# Reading a minibinder's interface, mutation by mutation

The surface this binder covers is a patchwork of strands, loops and helices, where leucine, methionine and tyrosine side chains lie among polar and charged ones. It belongs to a pyridoxamine 5'-phosphate oxidase N-terminal domain-containing protein from Lactobacillaceae.

Target sequence: MPSVFVNNGGIILSDLKDVERIINSAKQIAVATLTEDGSAPDVRIVLGVFDAASNQVLFMTSPQAEKAAEIAAHSQAAFATPQFGDNDVLRVRKATVKPINVTPAQLDLYNQQYPQTAKYAAHSAFFALSFKQAELTIKDEASTVDIPA

Starting binder: SNDEEDAAVDLALQDIMINLIVFEMFLEIVKYGPKSPDLQKEAKRLLKKVRKFKKKLKKMPKSQLALIKKEFGKIEKEVNGLMAKWDEAEAAQ

Here is the predicted structure of the unmutated complex.
Amino acid sequence: MPSVFVNNGGIILSDLKDVERIINSAKQIAVATLTEDGSAPDVRIVLGVFDAASNQVLFMTSPQAEKAAEIAAHSQAAFATPQFGDNDVLRVRKATVKPINVTPAQLDLYNQQYPQTAKYAAHSAFFALSFKQAELTIKDEASTVDIPA
Amino acid sequence: SNDEEDAAVDLALQDIMINLIVFEMFLEIVKYGPKSPDLQKEAKRLLKKVRKFKKKLKKMPKSQLALIKKEFGKIEKEVNGLMAKWDEAEAAQ
């Protein structure tokens, strides 16, 4: 069933708003990828922003960073937001990470969240994390949110 | 209250860490970029310093926020100096 049919409960839109809120308030996310030879997991902290237009998490890095080479070799990913006390958190066990050519809107979104990165954006590689499901913990209550394509 | 003070300290530490991540990204761009060898060498040195400070920060108690801010300020000054040199090199092209 497409989630675009907004029902009287508004639960689907509320759930995506929780995903957006948790991602954007965390700012730091731990992204797991495979090493370039595929033999092991590798984890890095990146600065992420949720793009509500695509339901993806965007992040950038140096195009020469090890993470960029790993993503070019293997698109399998997972990610989580850190716990800093009693804050709400999110985990995605299965994601696909791909390089993207950011649109002007995506670049504006990223730069609004991280204004200190604006002058470097032309020299950076951008990536999108796509995922079908997220596990949320809100006020110690676990739930699962389906992410529309 | 103590909850408000703890939240303010947590936000300050989070802001410092976010800036260190941004500095790391910038320094990697300069280190591997096509500019002058002097800029690349300075970026390599500062990148080590930033990474060492990030590791140290994770071990420091929140009660040392003033010292953390002071050490961050020194790093920020050095990185801003390199940013100015990088901006000059970009404008010259």

The 93-residue binder meets the target with helices 1 and 3. Nothing here is measured in a lab: structures and outcomes alike are computed predictions.

Each trial mutates the parent sequence, meaning the best design so far, and is compared with it. Target residues are labelled as such, and all others are the binder's.

## 1. I18W and E90T

What happens with I18W in helix 1 and E90T in helix 3?

Prediction: Binding is expected to be far weaker.

In the parent sequence, I18 rests against target K27 and L47, and E90 hydrogen-bonds to target H123. The variant cannot be placed reliably, so its contacts are unknown. Tryptophan may be too bulky, or threonine too short.

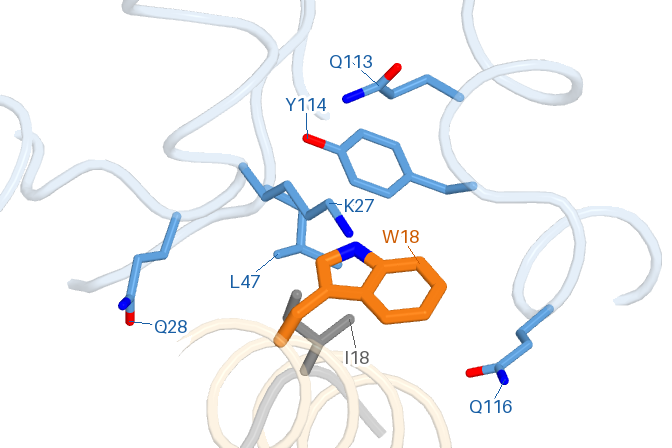
I18W near target K27, L47 and Y114, with the old side chain gray, the new one orange and target residues blue. Only one of the repeated predictions is pictured each time, with dashes for its possible hydrogen bonds; the discussion ignores those that don't recur across predictions.

## 2. I21N and W86F

How does the binder respond to I21N in helix 1 and W86F in helix 3?

Prediction: It underperforms in silico.

I21 ordinarily meets target Q28 and L47, while W86 lies against target H123. No dependable bound arrangement emerges for the variant. Polar asparagine plausibly suits a leucine neighbour poorly, and phenylalanine offers less surface than tryptophan.

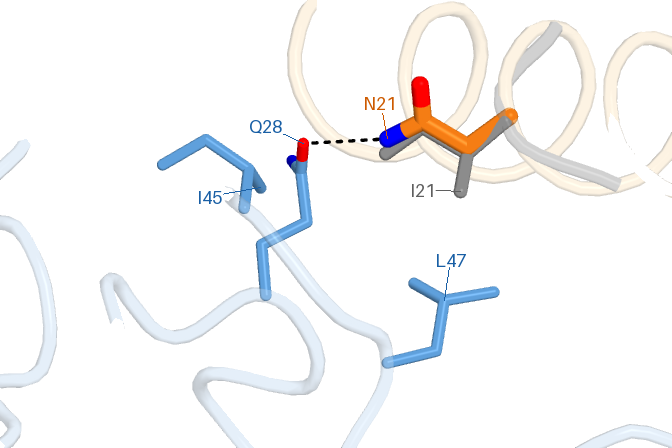
I21N beside target Q28, I45 and L47.

## 3. M25I and D87E

What if M25I puts a branched side chain in helix 1 while D87E lengthens an acidic one in helix 3?

Prediction: Computed binding is improved, and this becomes the parent sequence.

I25 keeps methionine's contact with target M60 and adds target Y120. E87 retains the salt bridge to target K119 and also lies against that lysine. Hydrogen bonds appear from E28 to target S62 and from the V22 backbone to target Y120, while E90 loses its own. Closer packing from either mutation may explain the gain.

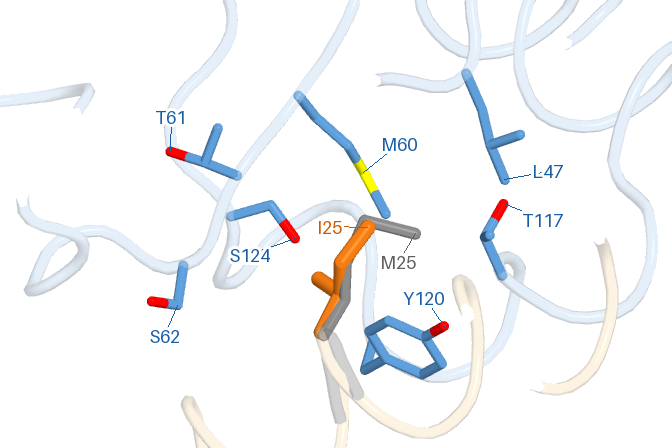
M25I among target M60, S62 and Y120.

## 4. M17I and I18M

Does it matter if two helix 1 neighbours trade side chains, through M17I and I18M?

Prediction: Modelled binding is reduced.

Position 17 only grazes target Q28 either way. M18 keeps target L47 and Y114 but loses isoleucine's contacts with target K27 and Q28, suggesting that a branched side chain fits here better.

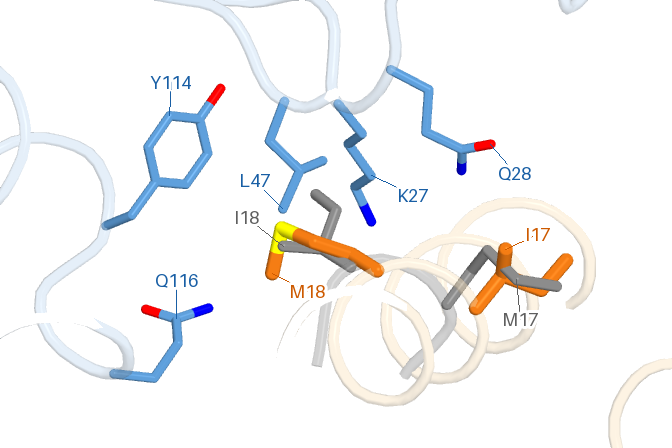
I18M and M17I near target K27, Q28 and L47.

## 5. I25L and E28I

What do I25L and E28I do in helix 1?

Prediction: The pair underperforms in silico by a wide margin.

L25 stays on target M60 but trades target Y120 for target T61 and S62. I28 touches target S62 without glutamate's hydrogen bond, and the V22 backbone loses its bond to target Y120. Both mutations could contribute.

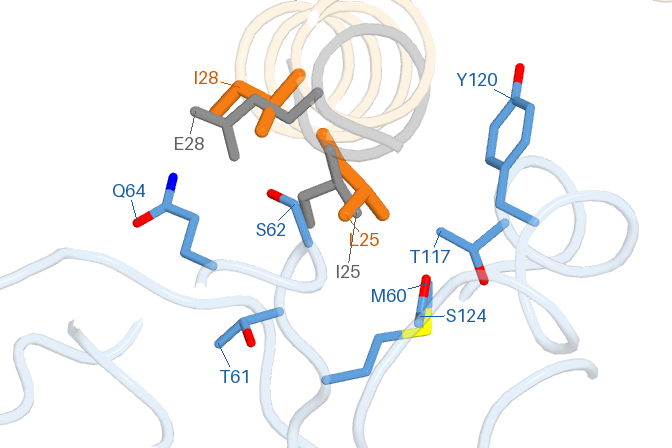
I25L and E28I with target M60, S62 and Y120.

## 6. N19F and E28R

What follows when helix 1 takes an aromatic ring, N19F, and a charge reversal, E28R?

Prediction: Computed binding is weaker.

F19 leans on target Q116 where asparagine forms a hydrogen bond. R28 merely brushes target S62 and Q64, giving up glutamate's bond to the serine. D15 now bonds to target Q116, apparently without making up the difference.

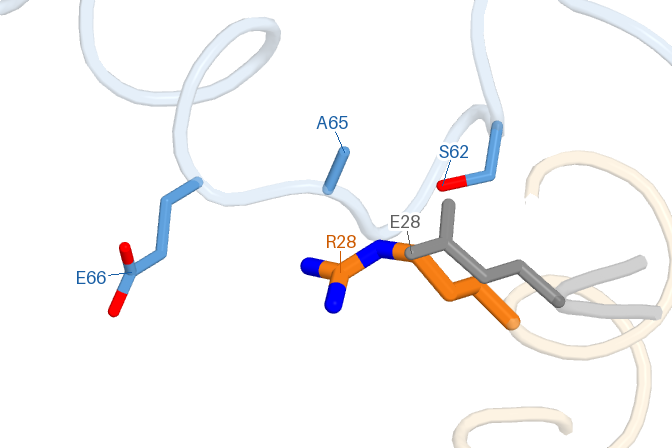
E28R near target S62, A65 and E66.

## 7. I29F and Y32H

How do I29F and Y32H fare toward the end of helix 1?

Prediction: They underperform in silico.

I29 nestles among target S62, Y120, H123 and S124, whereas F29 keeps only the histidine. H32 meets target Q64, as tyrosine does. The contacts suggest a poor fit for the flat ring at 29, though the mutations are not separated.

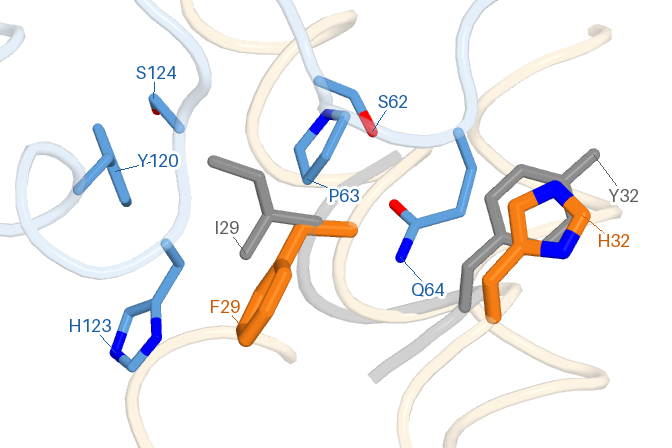
I29F and Y32H beside target S62, Q64 and H123.

## 8. E28R and I29A

What if E28R comes with a smaller neighbour, I29A?

Prediction: Modelled binding is sharply reduced.

R28 loses the hydrogen bond to target S62 and sits near target R44, bringing positive charges together. A29 only skims the patch that isoleucine fills. Repulsion and lost packing probably both count.

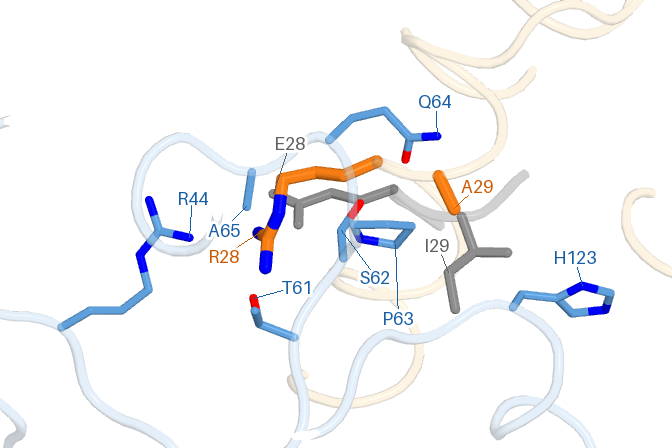
I29A and E28R with target R44, S62 and H123.

## 9. I29G and E90Y

What comes of removing a side chain with I29G and adding a ring with E90Y?

Prediction: Expected binding is much weaker.

G29 scarcely reaches target S62 and Q64, and the binder shifts position. Y90 finds no lasting partner, though E90's contact with target H123 is already faint. Glycine may cost both packing and helix stability.

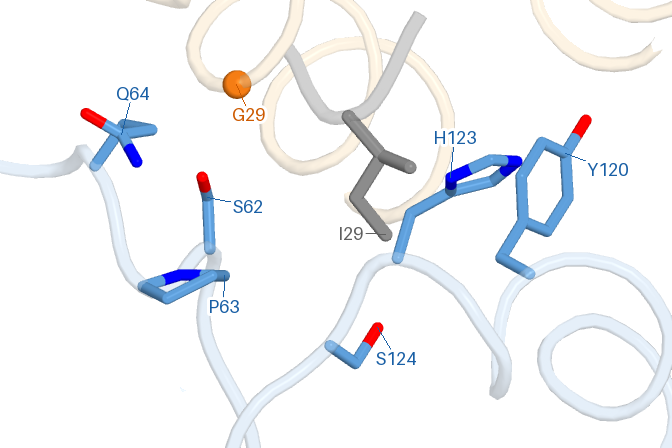
I29G near target S62, Q64 and H123.

## 10. W86Q

What does W86Q do alone in helix 3?

Prediction: Computed binding is greatly reduced.

Tryptophan lies against target Y120 and H123, while glutamine holds no stable contact. Helix 1 also loses contacts, including I25 with target Y120 and E28 with target S62. The broad ring seems to support the interface beyond its own position.

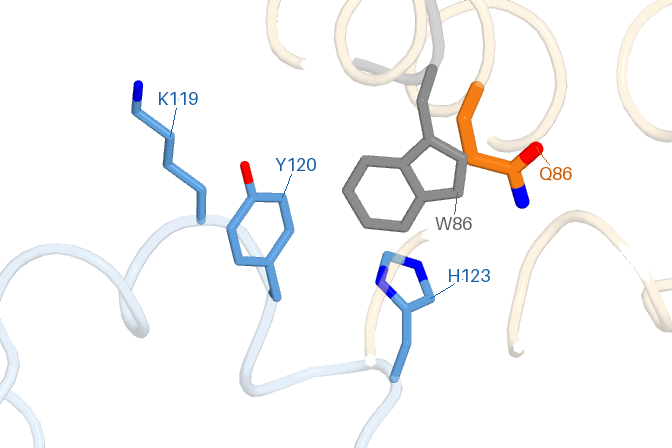
W86Q beside target K119, Y120 and H123.

## 11. M17N and I29T

How does helix 1 take the polar mutations M17N and I29T?

Prediction: Binding is weaker in the model.

N17, like methionine, hardly meets target Q28. Threonine is branched like isoleucine but smaller, and it only brushes target S62, P63, Q64 and H123. Looser packing at 29 is the likelier cause.

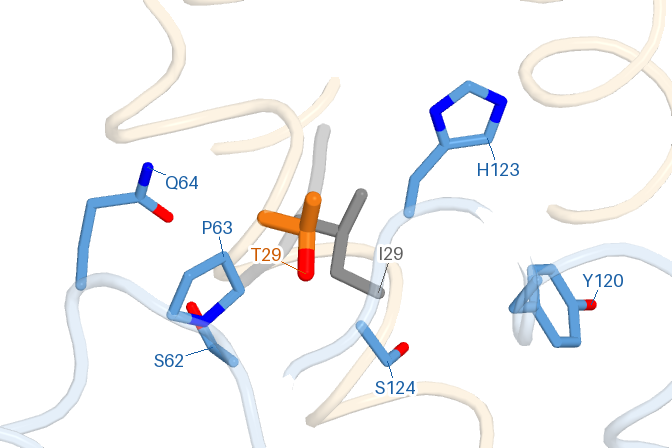
I29T among target S62, P63, Q64 and H123.

## 12. K31L

What happens when K31L removes a charge from helix 1?

Prediction: Modelled binding is essentially unchanged, and the mutation is not kept.

Neither lysine nor leucine makes a lasting target contact here, which probably explains the indifference.

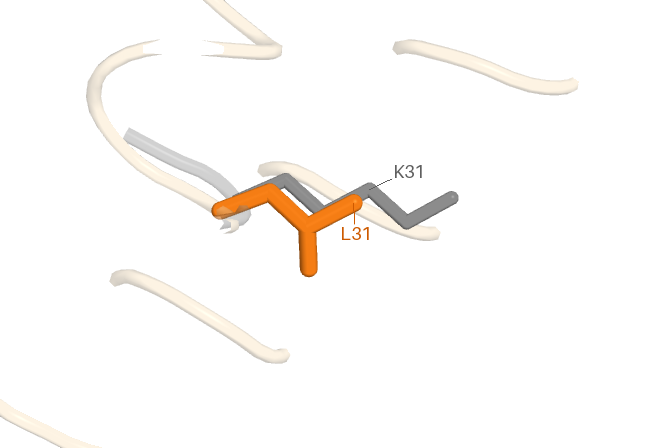
K31L, with no target residue close enough to draw.

## 13. I25G and I29L

What if two helix 1 isoleucines change together, as I25G and I29L?

Prediction: The variant underperforms in silico.

G25 loses target M60 and only grazes target Y120. L29 keeps target Y120 and H123 but leaves target S62 and S124, and E28's hydrogen bond disappears. Both sites appear less well filled.

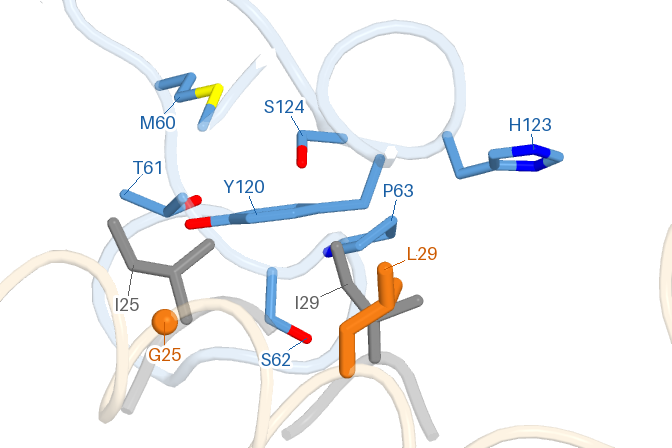
I29L and I25G near target M60, Y120 and H123.

## 14. I25L

What does I25L do by itself?

Prediction: Computed binding is reduced.

Leucine touches target M60 and T61 but leaves target Y120, and the hydrogen bonds from E28 and the V22 backbone vanish. Because leucine and isoleucine are isomers, shape is the likely cause. The larger drop in trial 5 suggests that E28I adds its own cost there.

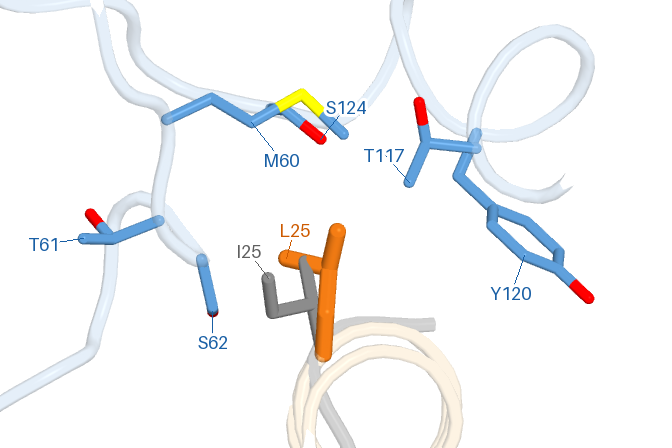
I25L with target M60, T61 and Y120.

## 15. F26L

How does exchanging a helix 1 ring for an aliphatic side chain, F26L, turn out?

Prediction: Expected binding is about the same, and the parent sequence keeps F26.

Both residues rest on target Y120, so a ring seems optional. Elsewhere, I25 loses its packing while E28 gains a salt bridge to target R44, changes that may offset each other.

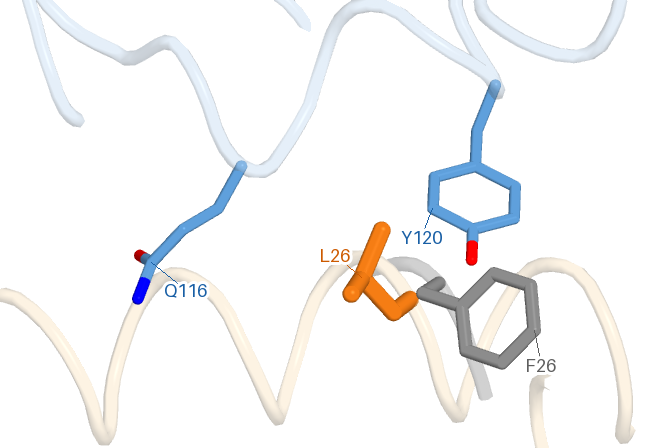
F26L beside target Q116 and Y120.

## 16. V22A

What happens when V22A trims a side chain in the middle of the helix 1 interface?

Prediction: Modelled binding is far stronger, and this becomes the parent sequence.

Valine presses against target Q116, T117 and Y120. Alanine gives up that packing but keeps the backbone hydrogen bond to target Y120. The contacts alone do not explain the gain. Valine may crowd this spot, and alanine generally favours a helix more.

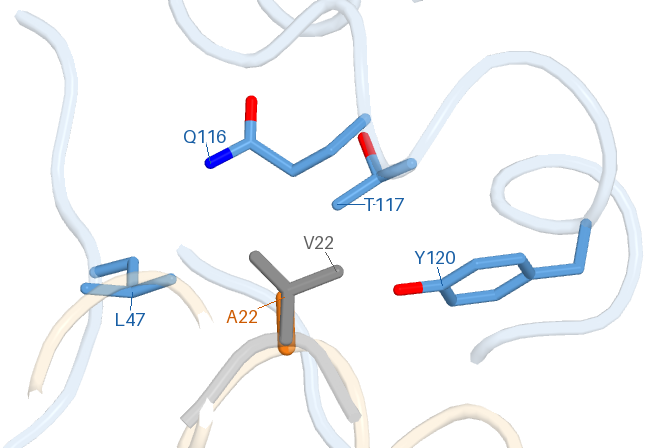
V22A near target Q116, T117 and Y120.

## 17. A22V and E28A

What results from pairing A22V with E28A?

Prediction: The combination underperforms heavily in silico.

V22 regains its contacts with target Q116, T117 and Y120, while A28's side chain cannot hydrogen-bond to target S62. Reversing trial 16 could account for a large drop by itself, so the cost of E28A is uncertain.

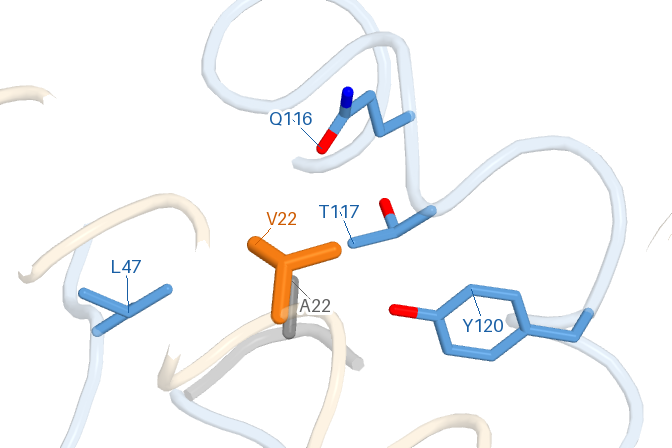
A22V among target L47, Q116, T117 and Y120.

## 18. M17K and I18V

How does helix 1 fare with a new charge, M17K, and a shorter branched residue, I18V?

Prediction: Computed binding is improved, and both mutations are kept.

V18 preserves isoleucine's contacts with target K27, Q28, L47 and Y114, while K17 touches target Q28 more lightly than methionine. Nearby, L11 settles against target F84, and Q14 hydrogen-bonds to the backbone of target S25 and A26. This stretch may seat better, though neither mutation can take sole credit.

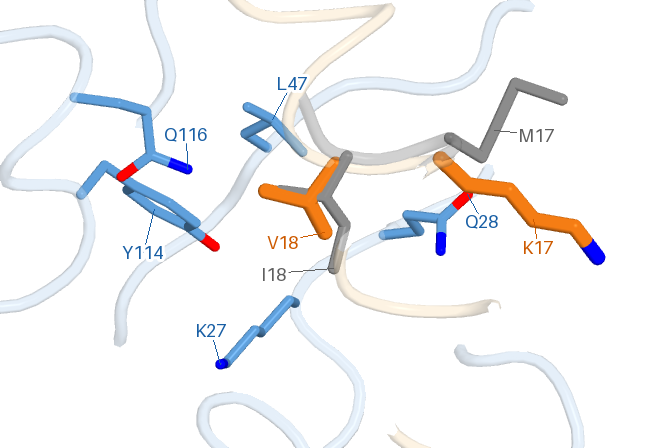
I18V and M17K with target K27, Q28, L47 and Y114.

## What does this target want from a binder?

The best design overall comes from trial 18 and carries M17K, I18V, V22A, M25I and D87E. Its predicted binding is far stronger than the starting binder's, and its interface is modelled with confidence.

Final sequence: SNDEEDAAVDLALQDIKVNLIAFEIFLEIVKYGPKSPDLQKEAKRLLKKVRKFKKKLKKMPKSQLALIKKEFGKIEKEVNGLMAKWEEAEAAQ

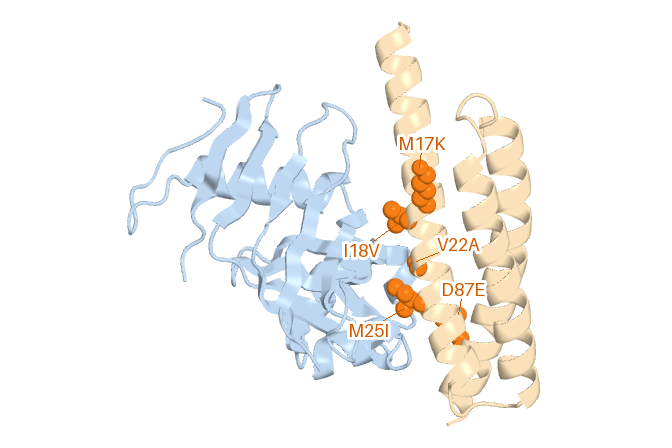
The whole final complex, with the target pale blue, the binder pale orange and side chains that differ from the start as orange spheres.

Helix 1 carries most of the interface, and the predictions favour compact nonpolar side chains along it. Valine or isoleucine at 18 and isoleucine at 21 cover target L47, isoleucine at 25 spans target M60 and Y120, and isoleucine at 29 fills the space by target S62, H123 and S124. Single mutations support alanine over valine at 22 and isoleucine over leucine at 25. The preferences at 18, 21 and 29 rest on paired mutations and are less certain.

On helix 3, the predictions favour tryptophan at 86, against target Y120 and H123. Polar partners surround this core in the best design: Q14 with the target backbone, N19 with target Q116, E28 with target S62, E87 with target K119 and E90 with target H123. Positions 26 and 31 tolerate leucine.

The predictions argue against extra bulk at 18 or 22, glutamine at 86, a polar residue at 21, a positive charge at 28, and tiny, polar or aromatic residues at 29. Above all, they favour side chains that fit the available space, even when a larger one would touch more of the target.